The target is a pectinesterase inhibitor domain-containing protein from Jatropha curcas.

Target sequence: MSSKFFYFALFLAMISTSHQASEFVTQSCAKTLFKDLCTTALESSSPTDLEGLTKDALNVLSTNGTERVKLSSELQETASDPNVKEVLVECSKAYEGVTKKLKDSAAAFDSKAYGDLTKWVTAAMTGSQKCSEAFKAKPDITSPLAAANTEYNKLCNIVFAFFNILAKS

Starting minibinder sequence: MEKIKKYIKQIRKKLKKEKKIKKKYKKLLKKVEKAANSGNLQDLEEYLNYFYFSIHKLIFTPFEMENLVKKIFKEIEKEKKKQ

Co-folded model of the target and the binder:
Amino acid sequence: MSSKFFYFALFLAMISTSHQASEFVTQSCAKTLFKDLCTTALESSSPTDLEGLTKDALNVLSTNGTERVKLSSELQETASDPNVKEVLVECSKAYEGVTKKLKDSAAAFDSKAYGDLTKWVTAAMTGSQKCSEAFKAKPDITSPLAAANTEYNKLCNIVFAFFNILAKS
Amino acid sequence: MEKIKKYIKQIRKKLKKEKKIKKKYKKLLKKVEKAANSGNLQDLEEYLNYFYFSIHKLIFTPFEMENLVKKIFKEIEKEKKKQ
Repeated sequence: MSSKFFYFALFLAMISTSHQASEFVTQSCAKTLFKDLCTTALESSSPTDLEGLTKDALNVLSTNGTERVKLSSELQETASDPNVKEVLVECSKAYEGVTKKLKDSAAAFDSKAYGDLTKWVTAAMTGSQKCSEAFKAKPDITSPLAAANTEYNKLCNIVFAFFNILAKS
Repeated sequence: MEKIKKYIKQIRKKLKKEKKIKKKYKKLLKKVEKAANSGNLQDLEEYLNYFYFSIHKLIFTPFEMENLVKKIFKEIEKEKKKQ
């Protein structure tokens, strides 16, 4: 009875993780400025420690960056305003360069190179901010990337918050 | 919006006490203040996040300033629900 219940409980825990974040994820996200986004973005994560969760967060950020490149490319094909199209091209370049480095950083996260990891997340945040500023510098343009950039910037902040906690431990 | 402007004013007062804060961080806070004054919640959220990220990256933000930023983000969410 007890061994069958033990395996059944393990099975249920693995199935149910797709519907809500674990207590560890929820508690870790509560230490960030964007608890709800953090919890939602990492709800499928099943880490054993904060290093694992941070690696998962880096992968989420990288995937989000890839989605930004795809969205920007689709918008470039349908943009009627050449000023909007020009900024979209620059935004795509900014996201592409950083997305590859974030992917490489996630793959190399088990190394002791936290300085390099912080550098690439900082580059991601800076590139996204430059994209937003480029739209604001054009009169009478509403950025079609504004909501997407806001989410990306919050994810950058979440990853950085986890780095800071890890650096202190 | 009035609570948000009040908290931003408190952040500015605390930054004036920091003798070695670089001029660029004061410029970023001015962008946050301008967005709050215009009621542009999207710009407010964007600039506040970038301001906090920029200061926190370079030096540890004092506990008081972090709490003020958290309060502003809570008020931003309340303002979004009014829209």

All structures and effects of sequence changes described here are computed predictions, not measurements.

## Variant 1: positions 50, 57 and 70

Changing the binder's tyrosine 50 to tryptophan, lysine 57 to leucine and lysine 70 to arginine leaves predicted binding about the same. In helix 3, Trp50 keeps the tyrosine's contacts with target Met125 and Gln129 and reaches Thr126, while Leu57 lies against target Thr122 and Phe160 as lysine does. In helix 4, Arg70 adds hydrogen bonds to the target backbone at Lys31 and Thr32. The extra contacts bring no net benefit, and the starting design stays.

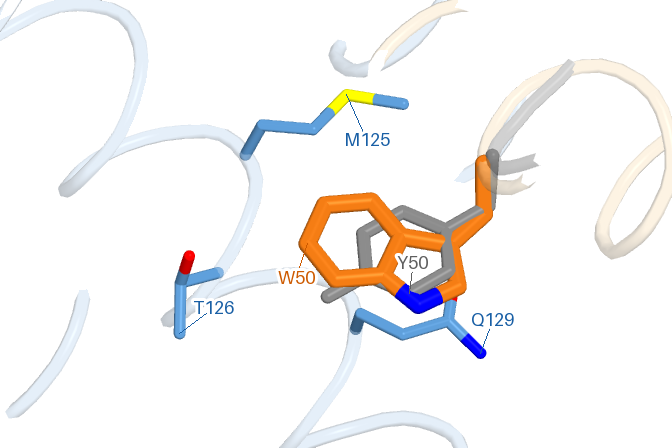
Tyrosine 50 to tryptophan, with the old side chain in gray, the new one in orange and target Met125, Thr126 and Gln129 in blue. Throughout, dashed lines are the polar contacts of just the one model drawn; the text goes by what most predictions agree on, which may be fewer bonds.

## Variant 2: position 43

With aspartate 43 changed to tyrosine in helix 3, the modelled interface is about as good as before. A salt bridge to target Lys136 gives way to packing against the same lysine. The ring may compensate for the lost charge pairing, but the replacement is not kept.

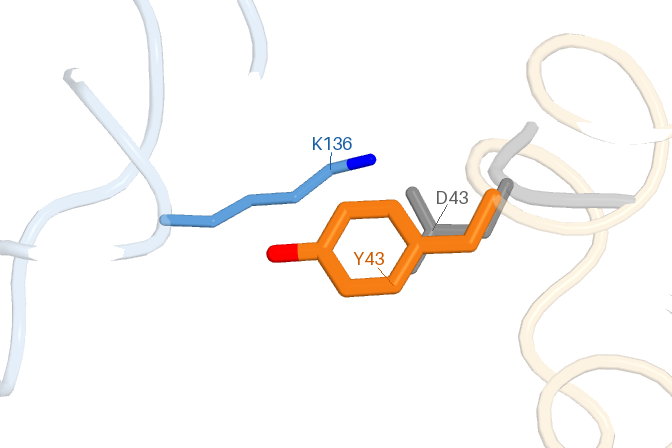
Aspartate 43 to tyrosine beside target Lys136.

## Variant 3: positions 47, 52 and 53

This variant changes tyrosine 47 to leucine, tyrosine 52 to phenylalanine and phenylalanine 53 to asparagine, and is predicted to bind worse. In the starting binder, Tyr47 hydrogen-bonds to target Glu133 and Lys136, Tyr52 rests on target Leu33, and Phe53 sits among target Thr122, Met125, Asn157 and Phe160. The variant cannot be placed reliably, so its contacts are unknown. Losing either the hydroxyl at 47 or the ring at 53 could be costly, and none of the replacements is retained.

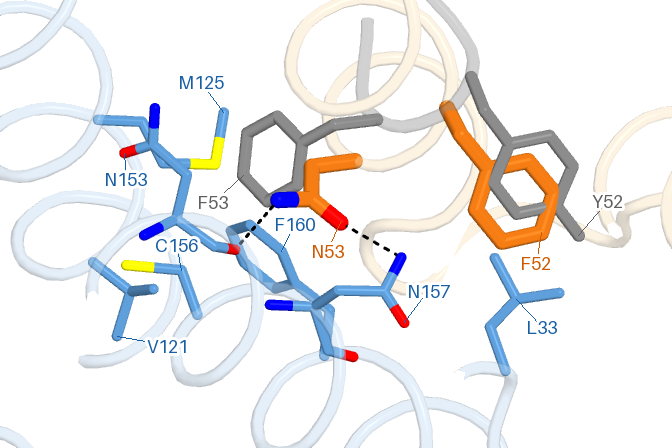
Phenylalanine 53 to asparagine and tyrosine 52 to phenylalanine, with target residues including Leu33, Met125 and Phe160.

## Variant 4: positions 45 and 46

Changing glutamate 45 to arginine and glutamate 46 to aspartate makes predicted binding far weaker. Binder Glu45 originally pairs with target Lys154, while binder Glu46 pairs with target Lys136 and hydrogen-bonds to Gln129. Arginine would put positive charge next to a lysine, and the shorter aspartate might not reach its partners. With no dependable bound structure, both explanations remain inferences. The glutamates stay.

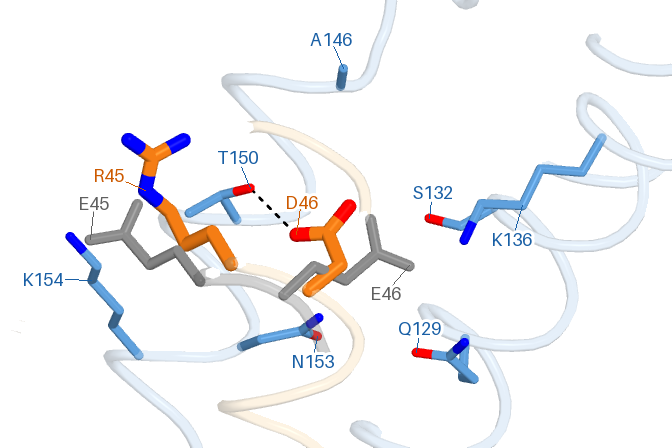
Glutamate 46 to aspartate and glutamate 45 to arginine, near target Gln129, Lys136 and Lys154.

## Variant 5: positions 42, 53 and 57

A variant combining glutamine 42 to glutamate, phenylalanine 53 to lysine and lysine 57 to leucine is expected to be a weaker binder. Its position on the target is uncertain, and it is dropped. Binder Gln42 hydrogen-bonds to the backbone of target Ala146, and glutamate lacks its amide donor. Lysine at 53 would bring a charge into the largely nonpolar patch around target Met125 and Phe160. Either could matter, whereas Leu57 is tolerated alongside the other replacements of variant 1.

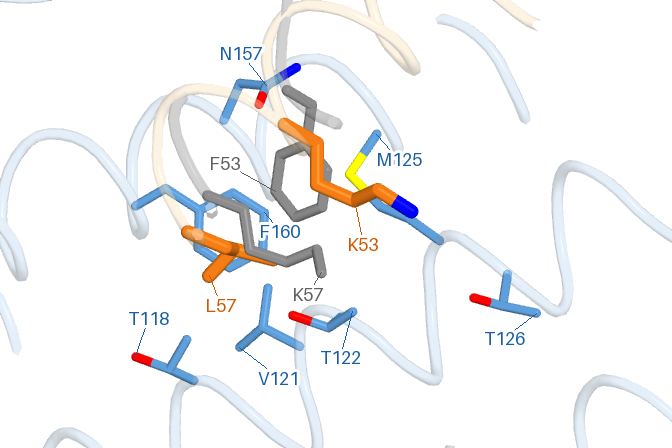
Phenylalanine 53 to lysine and lysine 57 to leucine, near target Thr122, Met125 and Phe160.

## Variant 6: position 50

The modelled interface deteriorates when tyrosine 50 alone is changed to threonine. Tyrosine covers target Met125 and Gln129, and a small polar side chain may be a poor partner for that surface. No trustworthy arrangement of the complex emerges to confirm this, and the binder keeps Tyr50.

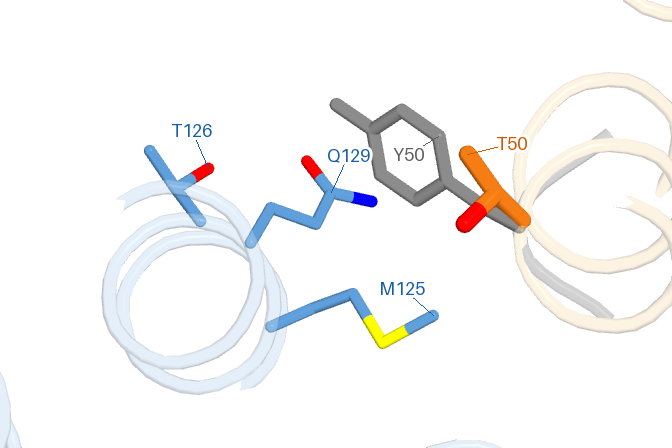
Tyrosine 50 to threonine, with target Met125, Thr126 and Gln129.

## Variant 7: positions 47 and 53

With tyrosine 47 changed to lysine and phenylalanine 53 to leucine, the design is predicted to bind far worse. It has no reliable bound position and is set aside. Lysine removes the ring lying against target Glu133 and Lys136 and might repel the latter. Leucine stays hydrophobic but offers less surface to target Met125 and Phe160. The two effects cannot be separated.

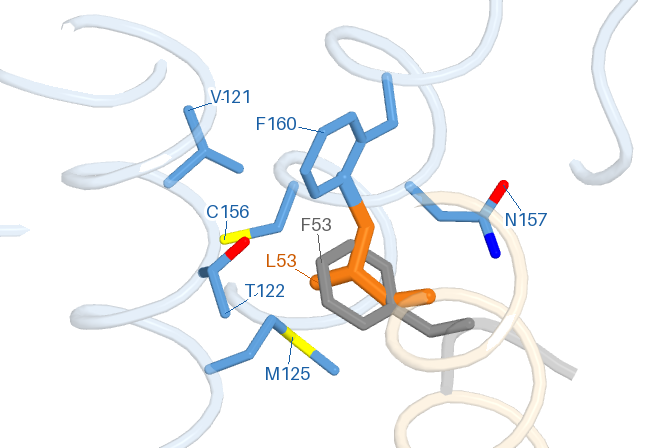
Phenylalanine 53 to leucine among target Val121, Thr122, Met125, Cys156, Asn157 and Phe160.

## Variant 8: position 50

Changing tyrosine 50 to valine makes little difference to predicted binding, and is not carried forward. Val50 touches target Gln129 but no longer Met125. Nearby, binder Glu46 gains a hydrogen bond to target Ser132, binder Asn49 trades a bond to target Asn153 for a backbone bond to Asn157, and binder Lys31 loses its salt bridge to target Glu133. Valine and threonine are nearly the same size, so polarity seems a likelier cause than size for the loss in variant 6.

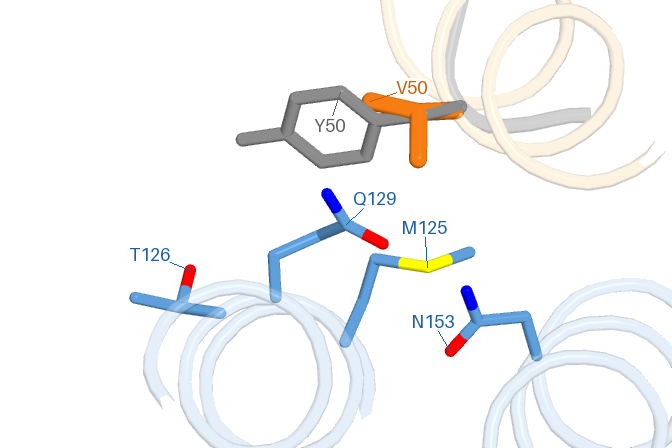
Tyrosine 50 to valine, with target Met125, Thr126, Gln129 and Asn153.

## Variant 9: positions 50 and 57

Tyrosine 50 to histidine, together with lysine 57 to leucine, gives weaker predicted binding. Both positions keep their packing partners, and hydrogen bonds form from binder His50 to target Gln129 and from binder Glu46 to target Ser132, so the contacts do not explain the loss. Since Leu57 also appears in variant 1, suspicion falls on histidine, which is more polar than the residues tolerated at 50. Neither replacement is kept.

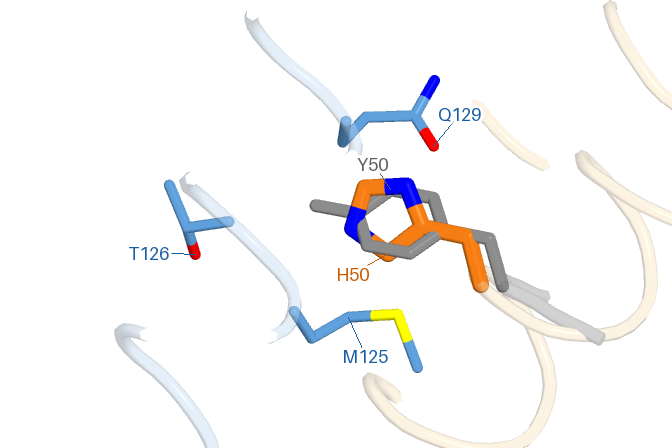
Tyrosine 50 to histidine beside target Met125, Thr126 and Gln129.

## Variant 10: position 59

Changing isoleucine 59 to glycine, in the loop between helices 3 and 4, improves the modelled interface. Neither residue makes a lasting contact with the target, and neighbouring binder Phe60 stops touching target Lys168, so contacts offer no clear explanation. Glycine's backbone freedom may let the loop turn more easily. This variant becomes the best design so far.

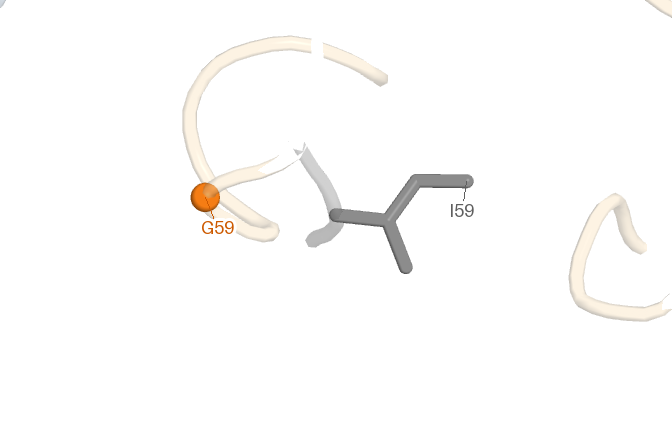
Isoleucine 59 to glycine, with no target residue near enough to be drawn.

## Variant 11: positions 70 and 73

On the Gly59 design, lysine 70 to glutamine and phenylalanine 73 to tryptophan yield a variant predicted to bind worse. These helix 4 positions still meet Leu33 and Phe34 in a target loop, and Trp73 also reaches target Lys154, while binder Glu46 loses its hydrogen bond to target Gln129. The larger ring might shift the binder, or the lost charge might matter. Both replacements are discarded.

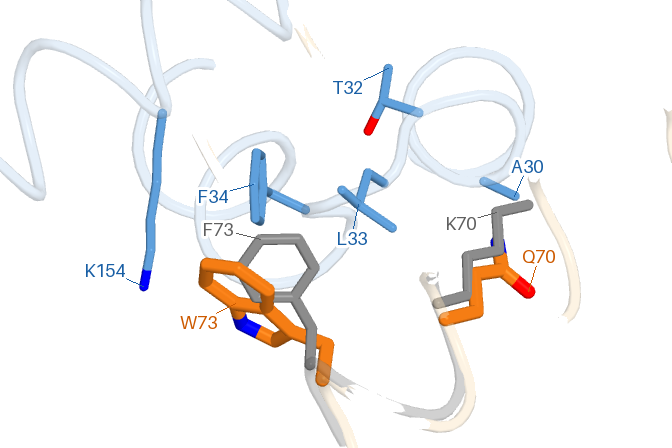
Phenylalanine 73 to tryptophan and lysine 70 to glutamine, near target Leu33, Phe34 and Lys154.

## Variant 12: positions 50 and 53

When tyrosine 50 goes to threonine and phenylalanine 53 to histidine, the modelled interface deteriorates sharply. In the best design so far, these rings together cover target Val121, Thr122, Met125, Gln129, Asn157 and Phe160. The variant's own contacts cannot be established, but making both positions more polar plausibly undermines this hydrophobic centre. Thr50 is already unfavourable alone, so His53 cannot take all the blame. Neither goes forward.

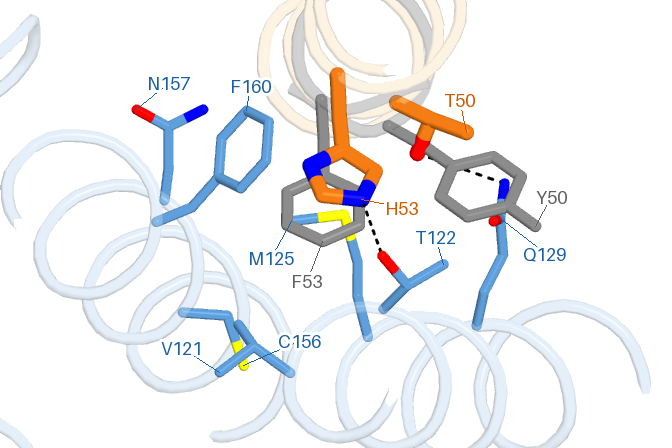
Phenylalanine 53 to histidine and tyrosine 50 to threonine, near target Val121, Met125, Gln129 and Phe160.

## Variant 13: positions 45, 56 and 57

This variant changes glutamate 45 to aspartate, histidine 56 to asparagine and lysine 57 to arginine, and is expected to be a stronger binder. Asp45 preserves the salt bridge to target Lys154 while giving up packing against it and Thr150. Asn56 stays against target Phe160 but here lacks histidine's hydrogen bond to Asn164. Arg57 retains the packing against target Thr122 and Phe160 and adds a hydrogen bond to Thr122, which suits its long stem and polar tip.

Binder Glu46 also loses both a hydrogen bond to target Gln129 and an unfavourable closeness to Glu133. The new bond at 57 and reduced repulsion may help, though no replacement is isolated. All three join Gly59 in the best design so far.

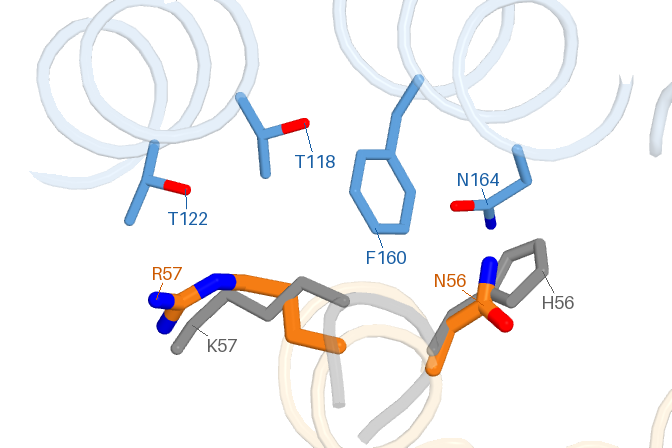
Lysine 57 to arginine and histidine 56 to asparagine, with target Thr118, Thr122, Phe160 and Asn164.

## Variant 14: positions 42, 46 and 57

After changing glutamine 42 to leucine, glutamate 46 to tyrosine and arginine 57 to histidine, predicted binding is much weaker. Leu42 loses glutamine's hydrogen bonds to target Ala146 and Thr150. Tyr46 lies against target Ser132 and Lys136 and bonds to Glu133, but forfeits the Ser132 hydrogen bond and Lys136 salt bridge. Binder Tyr47 also loses its bond to that lysine, while His57 keeps arginine's contacts.

New contacts from binder Asn49, Tyr50 and Phe53 do not compensate, suggesting that the polar anchors early in helix 3 matter. The variant is dropped.

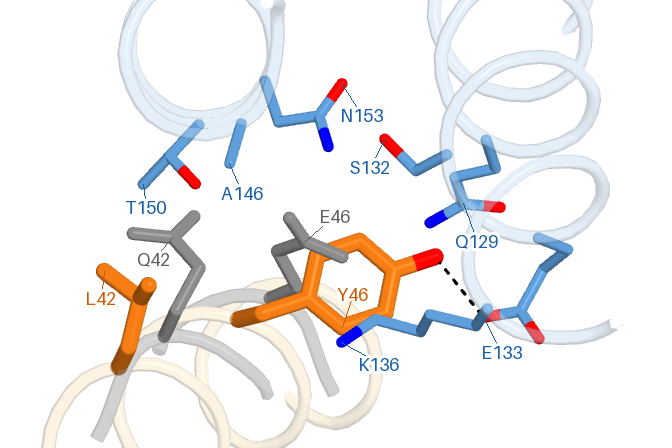
Glutamate 46 to tyrosine and glutamine 42 to leucine, near target Ser132, Glu133, Lys136, Ala146 and Thr150.

## Variant 15: position 45

The single replacement of aspartate 45 to asparagine weakens predicted binding. The salt bridge to target Lys154 disappears, and the amide only grazes that lysine and Thr150. Because the side chains are similar in size, the negative charge is probably what counts. Asp45 stays in the binder.

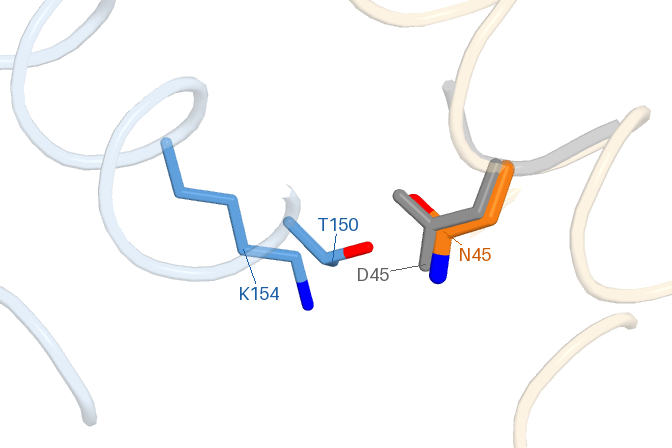
Aspartate 45 to asparagine beside target Thr150 and Lys154.

## Variant 16: positions 25 and 66

With tyrosine 25 changed to asparagine and glutamate 66 to histidine, the design is predicted to bind better. Position 25, in helix 2, has no persistent target contact in either form. In helix 4, Glu66 only brushes target Lys31 and Leu33, whereas His66 settles against Thr32 and Leu33. Binder Lys70 gains a hydrogen bond to the backbone of target Ala30, and binder Asn49 loses one to target Asn153. A closer fit to the target loop is a plausible cause, though Asn25 may contribute indirectly. Both replacements are kept.

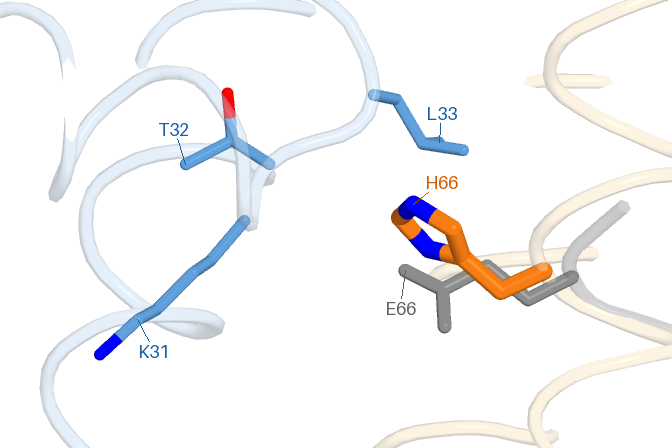
Glutamate 66 to histidine, with target Lys31, Thr32 and Leu33.

## What this target wants from a binder

Variant 16 is the best design overall and is predicted to bind far better than the start. It carries Asn25, Asp45, Asn56, Arg57, Gly59 and His66.

Final sequence: MEKIKKYIKQIRKKLKKEKKIKKKNKKLLKKVEKAANSGNLQDLDEYLNYFYFSINRLGFTPFEMHNLVKKIFKEIEKEKKKQ

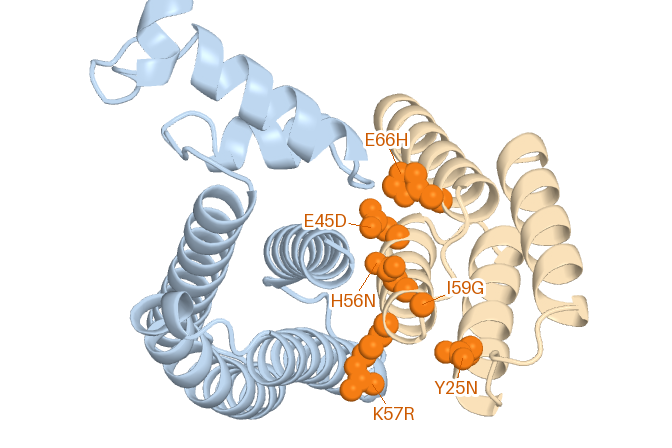
The final complex, with the target in pale blue, the binder in pale orange and side chains that differ from the start as orange spheres.

The predictions favor a hydrophobic centre on binder helix 3. Phe53 sits among target Val121, Thr122, Met125, Cys156, Asn157 and Phe160, and every variant replacing it fares worse, although always with other replacements present. Binder position 50 accepts tyrosine, valine or, in combination, tryptophan.

Around this centre, they favor acidic binder residues at 45 and 46 facing target Lys154 and Lys136, and hydrogen bonds from binder Gln42, Tyr47 and Asn49 to target Thr150, Glu133 and Asn157, respectively, though position 49 is never varied. At the far end of the helix, Asn56 and Arg57 both touch target Phe160 and, in the final model, bond to Asn164 and Thr122. Glycine is preferred to isoleucine at binder position 59. On helix 4, His66, Val69, Lys70 and Phe73 cover the target loop around Leu33.

The predictions argue against threonine or histidine at 50, smaller or polar residues at 53, removing the negative charge at 45, disturbing the polar anchors at 42, 46 and 47, and pairing Gln70 with Trp73. Added contacts alone are a poor guide, since several variants gain them without any improvement in predicted binding.